# Fitting a nanobody to a helical face of a DUF3211 protein

A helical surface that mixes greasy, small polar and charged side chains poses a chemical problem: a binder must cover the hydrophobic parts without leaving buried polar groups unpaired. The site on this DUF3211 domain-containing protein from Sulfolobaceae was such a surface, and the binder was a nanobody.

Target sequence: MMVEEELLKPGEAQLKEMQPYIFDLIDQLNSILVQNEDLLTQNGLARRISVTLSIMTLHRYNPDIFMKEVWDDVLQILEELKKIPQVANQLNDLLADIEKLNELKKQSGI

Starting nanobody: ELQLVESGGGLVQAGGSLTVSCAASGRISDLLLMGWSRQAPGKERELVAVITDDGTTYYADTVKGRFTISRDNAKNTLYLQMNSLKPEDTAMYYCAASEKSIVIEVYWGQGTQVTVSG

In silico complex, binder last:
């Protein structure tokens, strides 16, 4: 609603806009973990992804904190997932969320 | 199904201390992590502190140095010791837990109210 946006502090609109992408990102990463459980366990990533997903979920309502405290771990997991051929083809929706969140982070100044 | 029940909330004066507790219906040593979140009136729920199964802790910047998360596996209880309380710490405090499942599920308690006056 345009009236609500006029009441927001600088950068707050971008932070609010992040929330649906953060929720979708959590869903997409969880789906990748579930769909590839055996392979990710063999690669030593399953626990790391599970811990990161839990922390992402606990921060999901606070985009500022999410992007400052959790984001680097998310990006590192993405780089490890790209190295696994069977998983790399499953990353399109995850990558789309990451690209949008990076854009919003840049626009917000955080 | 894991059940979490918070207790120990109440009214406390600014500068005071309070410990809230979270009793779990299952073995907390089997959980990936546990934590505390809070929700002040008119605000979103925010994470306060986390302790993982290997004992690593995380704190929100707003509470660092004042709050301490701990657990007692024998009692299946999570604690949050809150010192140097401020009126802005007034909130409903919720216990949270995540299982070691590959499907990430976060369980929440019903909350315990902490009100800091003065």
């Amino acid at each position: 609603m345009m009236v609500e946006e006029e009441l927001l502090k600088p950068g707050e609109a971008q932070l609010k806009e992040m929330q649906p992408y953060i929720f979708d990102l959590i869903d997409q990463l969880n789906s990748i973990l579930v769909q590839n459980e055996d392979l990710l366990t063999q690669n030593g990533l399953a626990r790391r992804i599970s811990v990161t997903l839990s922390i992402m979920t606990l921060h999901r309502y606070n985009p500022d904190i999410f992007m400052k405290e959790v984001w680097d771990d998310v990006l590192q997991i993405l780089e490890e997932l790209k190295k696994i051929p069977q998983v790399a083809n499953q990353l399109n929706d995850l990558l789309a969320d990451i690209e949008k969140l990076n854009e919003l982070k840049k626009q917000s100044g955080i | 199904e894991l059940q979490l029940v918070e207790s120990g909330g109440g009214l406390v004066q600014a500068g005071g201390s309070l410990t809230v507790s979270c009793a779990a219906s299952g073995r907390i040593s089997d959980l990936l992590l546990m934590g505390w979140s809070r929700q002040a009136p008119g605000k979103e729920r925010e994470l306060v502190a986390v302790i993982t199964d290997d004992g690593t802790t995380y704190y929100a910047d707003t509470v660092k140095g004042r709050f301490t998360i701990s657990r007692d596996n024998a009692k299946n209880t999570l604690y949050l010791q809150m010192n140097s309380l401020k009126p802005e710490d007034t909130a409903m405090y919720y216990c949270a837990a995540s299982e070691k499942s590959i499907v990430i599920e976060v369980y929440w308690g019903q909350g315990t109210q902490v009100t800091v006056s003065g």

All structures and binding effects came from a computer model's assessment of the interface, and none was measured. Residues are numbered sequentially along each chain, not by an antibody convention.

At the start, the nanobody's first binding loop, CDR1, laid L32 and L33 against target S50, V51 and S54. In CDR2, D53 paired with target R47, while CDR3 stretched from target N30 and V34 across to T57. Each round altered the baseline, meaning the best design so far.

Round 1. The replacements L32I, D54N, A96G and I104L together weakened the modelled interaction. Binder L32 had rested on target S50 and V51, and I104 on target S50 and L53, while the other two positions were peripheral. The variant had no reliable pose. Exchanging leucine and isoleucine preserves size but moves a branch point, which may have mattered, though no replacement could be singled out.

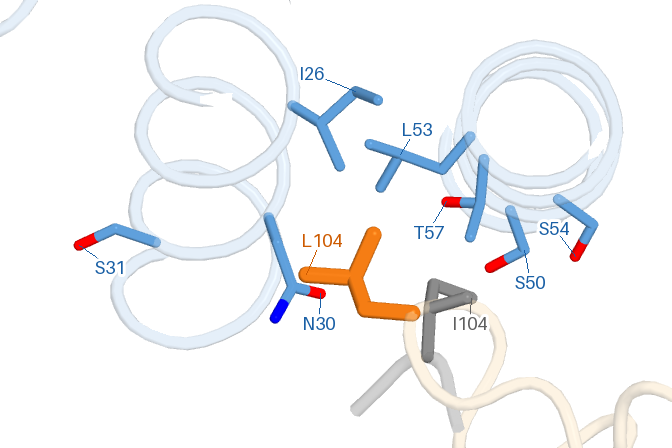
Binder I104L near target N30, S50 and L53 in superimposed designs, with the old side chain gray, the new one orange and target residues blue. The close-ups each come from a single predicted structure, whose polar contacts are dashed; some don't hold up in repeat predictions, and the text doesn't count them.

Round 2. A variant carrying D53Q, S101Q, I102K and I104F underperformed in silico. It removed the charge that had paired with target R47, put lysine where I102 had touched target L33 and E37, and enlarged binder position 104. Lysine near glutamate can be attractive, but the model gave no dependable placement to support such a pair.

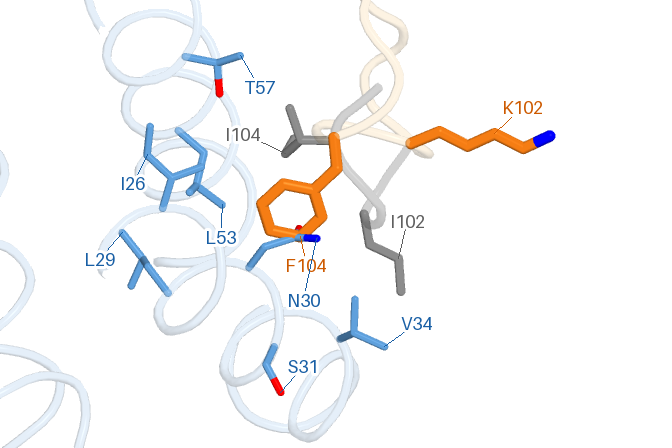
Binder I104F and I102K near target N30, V34 and L53, with the designs superimposed.

Round 3. With L32D, Y58Q, I102Y and V103E, the nanobody was expected to be a weaker binder. Two acids replaced hydrophobic residues that had lain against target V51 and V34, and the ring beside target H59 was removed. The new contacts were uncertain, but stripping water from unpaired charges was one plausible cost.

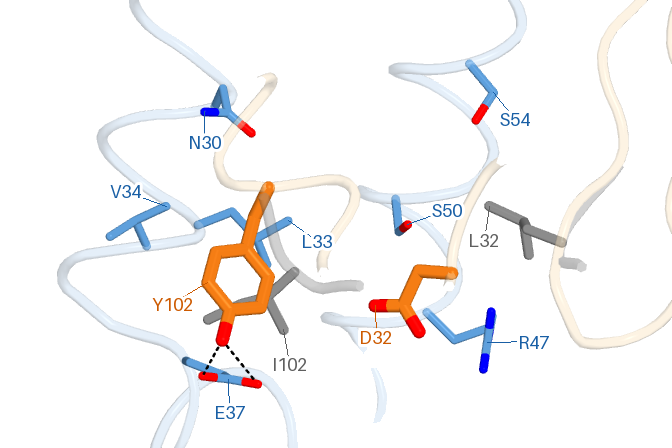
Binder I102Y and L32D with target L33, V34, E37, R47 and S50.

Round 4. D53L, alone in CDR2, made the modelled interaction weaker. Aspartate had formed a salt bridge with target R47, and the leucine variant could not be placed with confidence. Leucine probably offered too little in exchange for the lost charge pair.

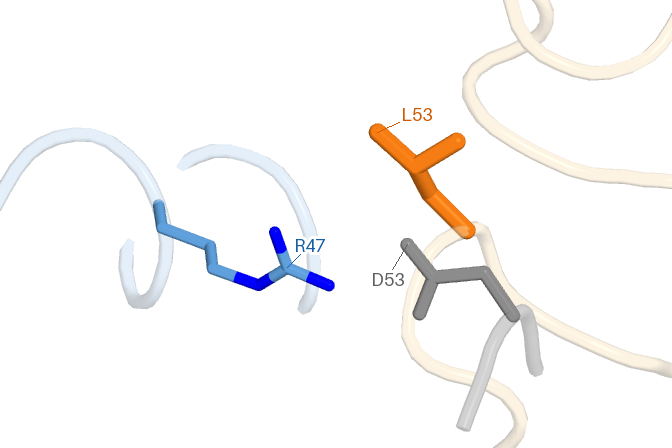
Binder D53L beside target R47.

Round 5. D53Y outperformed the starting design in silico and became the baseline. Tyrosine traded the salt bridge for packing against target R47 and V51. Unlike leucine, an aromatic ring can interact favorably with arginine's flat, charged end, which may explain the difference. The gain came despite the loss of binder Y58's contact with target H59, I102's with target L33, and I104's backbone hydrogen bond to target N30.

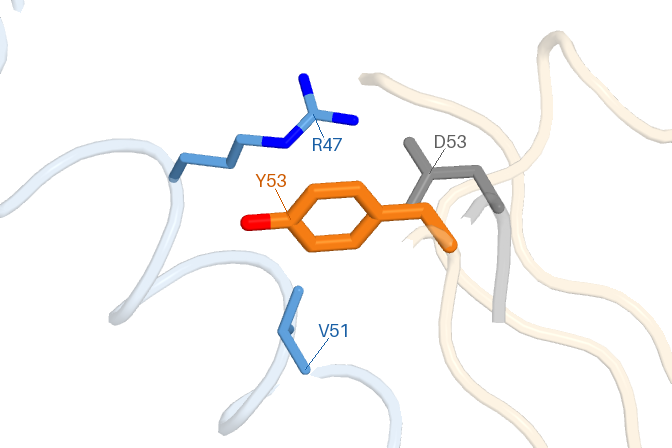
Binder D53Y with target R47 and V51.

Round 6. S98F, in CDR3, made the modelled interaction much weaker. Serine had hydrogen-bonded to target S54, something a phenylalanine side chain cannot do. No trustworthy pose emerged, suggesting that the nanobody, as it then stood, could not seat a large ring well enough to repay that loss.

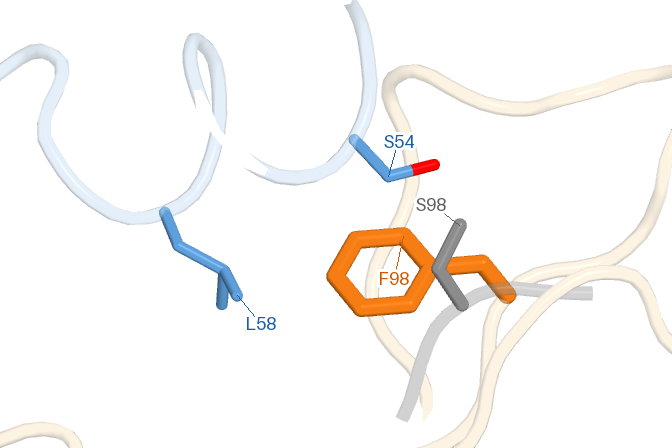
Binder S98F with target S54 and L58.

Round 7. The combination L33T, Y53W, S98T and V103N underperformed badly in silico. Binder L33 had covered target S54 and I55, Y53 had leaned on target R47 and V51, and S98 had bonded to target S54. Several neighboring contacts were thus altered at once, and without a settled pose their contributions could not be separated.

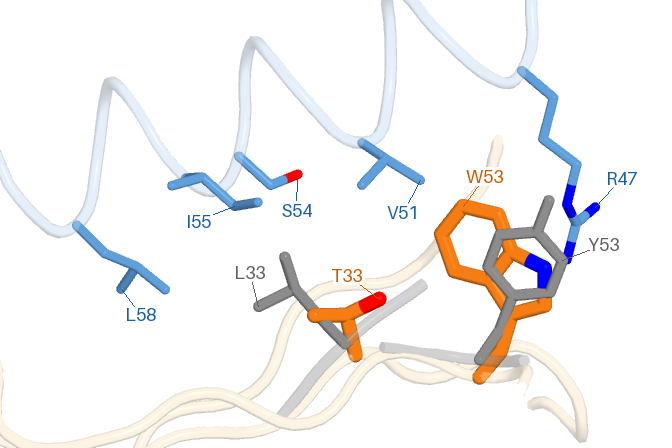
Binder L33T and Y53W near target R47, V51, S54 and I55, with the designs superimposed.

Round 8. After L32F in CDR1, the design was expected to be a much weaker binder. Leucine had sat against target S50, and the variant's position was unresolved. Since phenylalanine is also hydrophobic, its size and flat shape were the likelier problem.

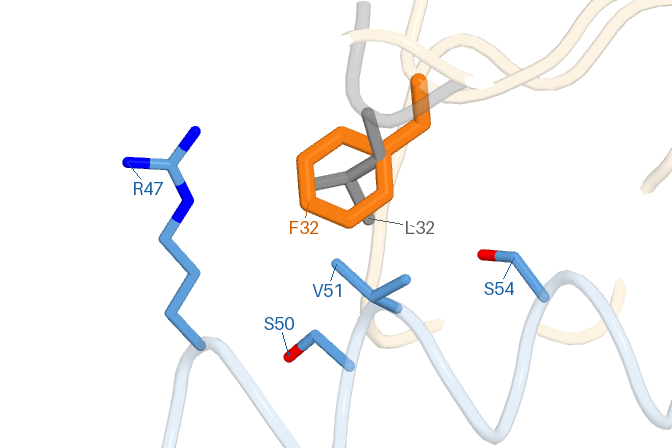
Binder L32F with target R47, S50, V51 and S54.

Round 9. L32Y greatly weakened the modelled interaction. Tyrosine's hydroxyl could in principle have bonded to target S50, where leucine had packed, but no convincing arrangement appeared. Together, the two aromatic replacements suggested that there was little room for a ring here.

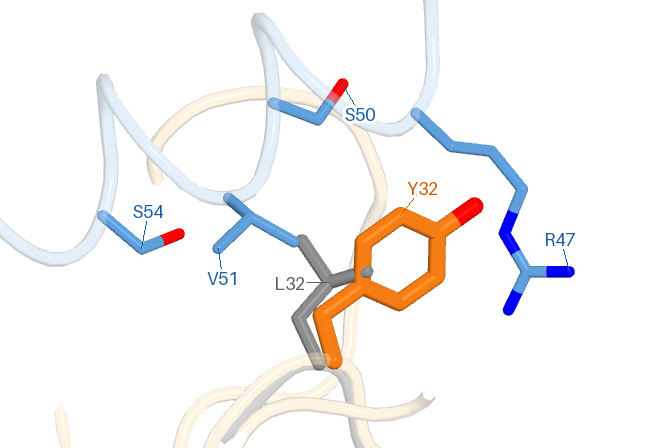
Binder L32Y with target R47, S50, V51 and S54.

Round 10. The neighboring CDR1 replacement L33H underperformed by a wide margin in silico. Leucine had packed against target S54 and I55, whereas histidine's contacts could not be established. A rigid, polar ring was probably a poor partner for the hydrocarbon side chain of target I55.

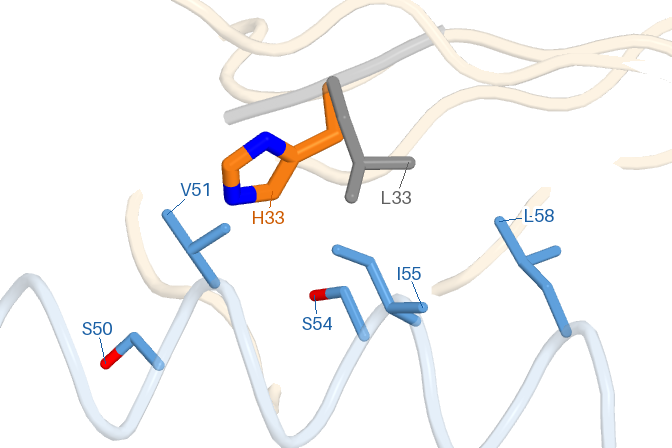
Binder L33H near target V51, S54, I55 and L58, with the designs superimposed.

Round 11. I102Y, in CDR3, left the modelled interaction far weaker. In this baseline, isoleucine had only grazed target N30 and V34, and the variant lacked a reliable pose. Such light contacts did not explain so large a loss.

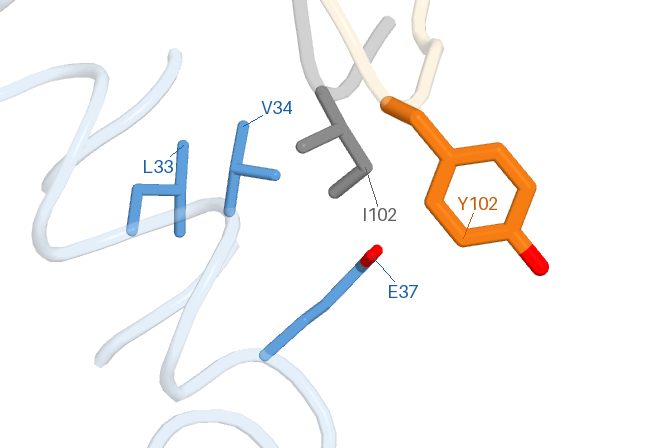
Binder I102Y with target L33, V34 and E37.

Round 12. Combining L33Y, T52F, S98L and I104N gave what was expected to be a much weaker binder. Three side chains grew near target V51, S54 and I55, and the serine that had bonded to target S54 disappeared. Meanwhile, a polar amide replaced the isoleucine lying on target L53 and S54. Crowding and lost hydrophobic contact were both plausible, but the structure was too uncertain to distinguish them.

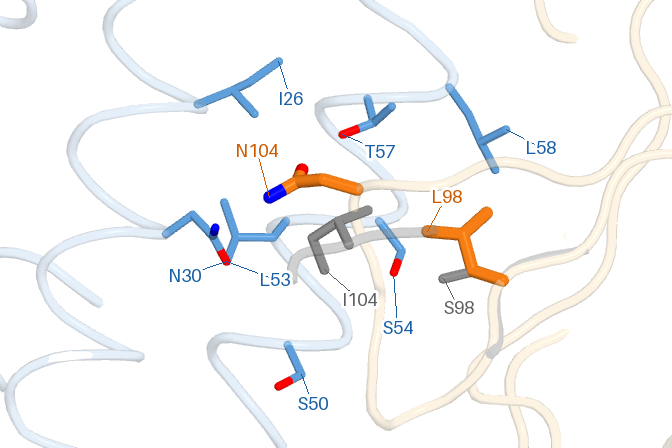
Binder I104N and S98L near target L53, S54, T57 and L58, with the designs superimposed.

Round 13. Y53V, Y58E, S98K and I102V together sharply weakened the modelled interaction. The rings that had covered target R47, V51 and I55 were removed, as was the hydroxyl bonded to target S54. No clear pose resulted. In the old arrangement, binder E58 would have been near target E69 and D73, so repulsion may have contributed.

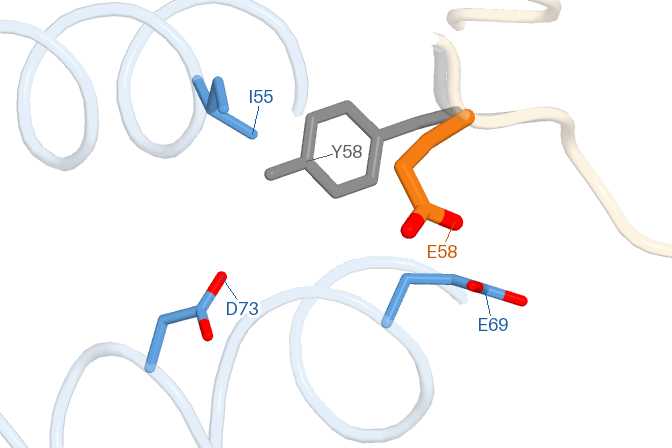
Binder Y58E near target I55, E69 and D73, with the designs superimposed.

Round 14. V103P, in CDR3, made the modelled interaction much stronger and joined Y53 in the baseline. Valine had only brushed target N30, but proline packed against target S50 and L53 and made a backbone hydrogen bond to target S54. Binder K100 also gained contact with target R47, and I104 with target I26 and N30. Proline restricts backbone rotation, so these spreading changes suggested that it favored a loop shape better matched to the helices.

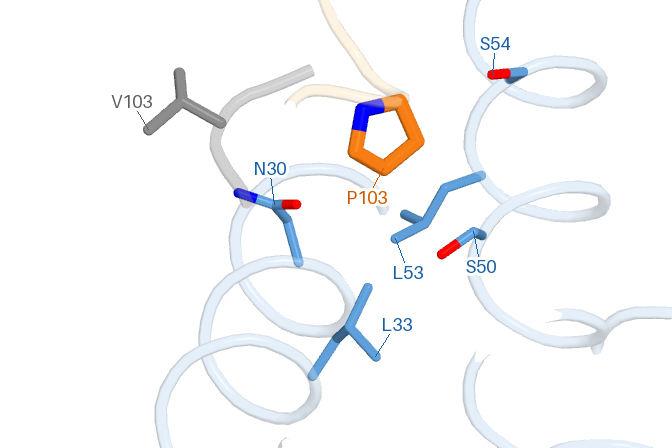
Binder V103P near target N30, S50, L53 and S54, with the designs superimposed.

Round 15. K100S, also in CDR3, underperformed in silico. Lysine had packed against target R47 despite their shared positive charge, while serine scarcely reached target R47 and S50. The long side chain's contact was apparently worth more than relief from the repulsion.

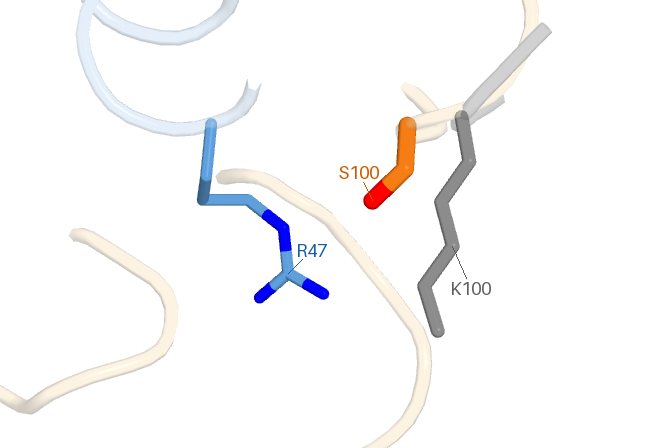
Binder K100S beside target R47.

Round 16. With T52Y, Y53H, Y58F and I104R, a far weaker binder was expected. Binder T52 and Y53 had both touched target V51, and Y58 had by then formed hydrogen bonds to target H59 and E69, which phenylalanine's ring could not preserve. Arginine put a charge where I104 had nestled among target I26, N30 and L53. The pose was uncertain, and any of these replacements could have contributed.

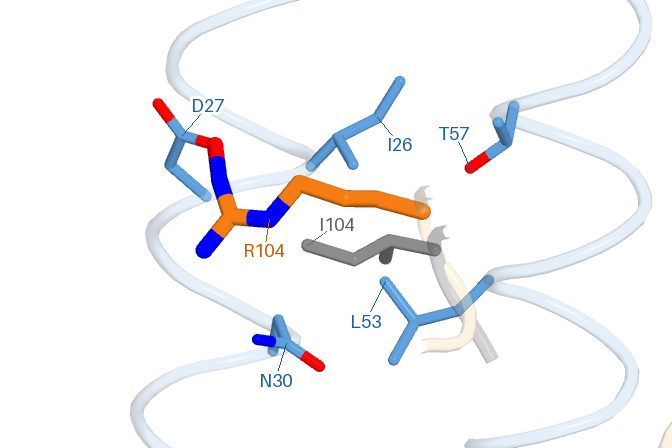
Binder I104R with target I26, D27, N30 and L53.

Round 17. The set Y53D, D54N, Y58R and S98F outperformed the baseline in silico, and all four were carried forward with P103. Binder D53 recovered its salt bridge to target R47, which N54 only skimmed. R58 exchanged tyrosine's hydrogen bonds for packing on target I55 and a salt bridge to target D73. F98 gave up serine's hydrogen bond and lay across target S54, T57 and L58. Elsewhere, binder I102 gained packing on target L33, V34 and E37, while binder L33 and T52 loosened their contacts and K100's charge no longer sat close to target R47. S98F alone had been very costly in round 6, so the proline or the CDR2 replacements may have made room for it. No single replacement could take the credit.

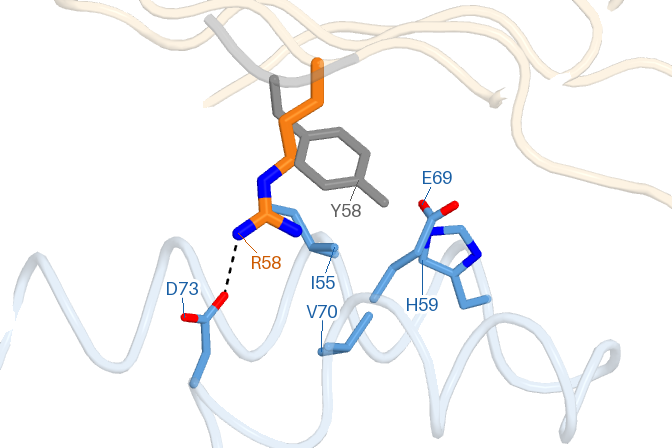
Binder Y58R with target I55, H59, E69 and D73.

Round 18. L33V left the modelled interaction essentially unchanged, and the baseline kept leucine. Binder L33 had been only lightly touching target V51, S54, I55 and L58, whereas valine packed on target S54. In this setting, the position seemed to tolerate a smaller aliphatic side chain.

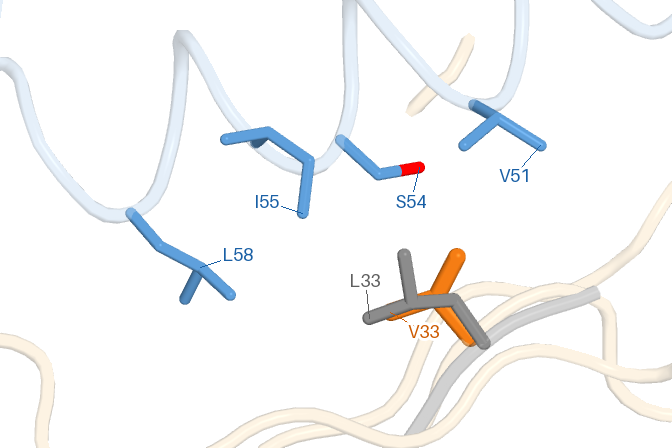
Binder L33V with target V51, S54, I55 and L58.

The best design was the one from round 17, which differed from the start by D54N, Y58R, S98F and V103P. It had a confidently predicted interface and was expected to be a much stronger binder than the starting nanobody.

Final nanobody: ELQLVESGGGLVQAGGSLTVSCAASGRISDLLLMGWSRQAPGKERELVAVITDNGTTRYADTVKGRFTISRDNAKNTLYLQMNSLKPEDTAMYYCAAFEKSIPIEVYWGQGTQVTVSG

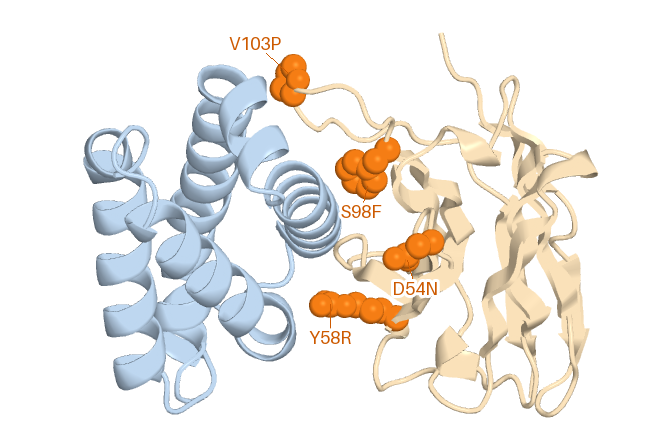
The whole final complex, with the target pale blue, the binder pale orange and side chains that differ from the start as orange spheres.

Overall, the predictions favored a hydrophobic CDR3 with proline at position 103, the largest gain traced to one replacement. That proline ended up against target V34, so its value may have lain more in loop shape than in any one contact. Around it, I102 covered target L33, V34 and E37, while I104 packed on target S50, L53 and S54 and bonded through its backbone to target N30. Binder V106 and the framework residues E44, R45, L47 and W108 contacted the target from T57 to N62 but were never varied.

In CDR2, the predictions favored aspartate or tyrosine over leucine at position 53 as a partner for target R47. Binder R58, reaching target D73, and F98, covering target L58, were supported only as part of a combination. CDR1 fared best with aliphatic side chains: leucine at 32, and leucine or valine at 33. The binder replacements the predictions argued against were aromatic rings at 32, histidine at 33, tyrosine at 102, shortening K100 to serine, and phenylalanine at 98 without accompanying changes.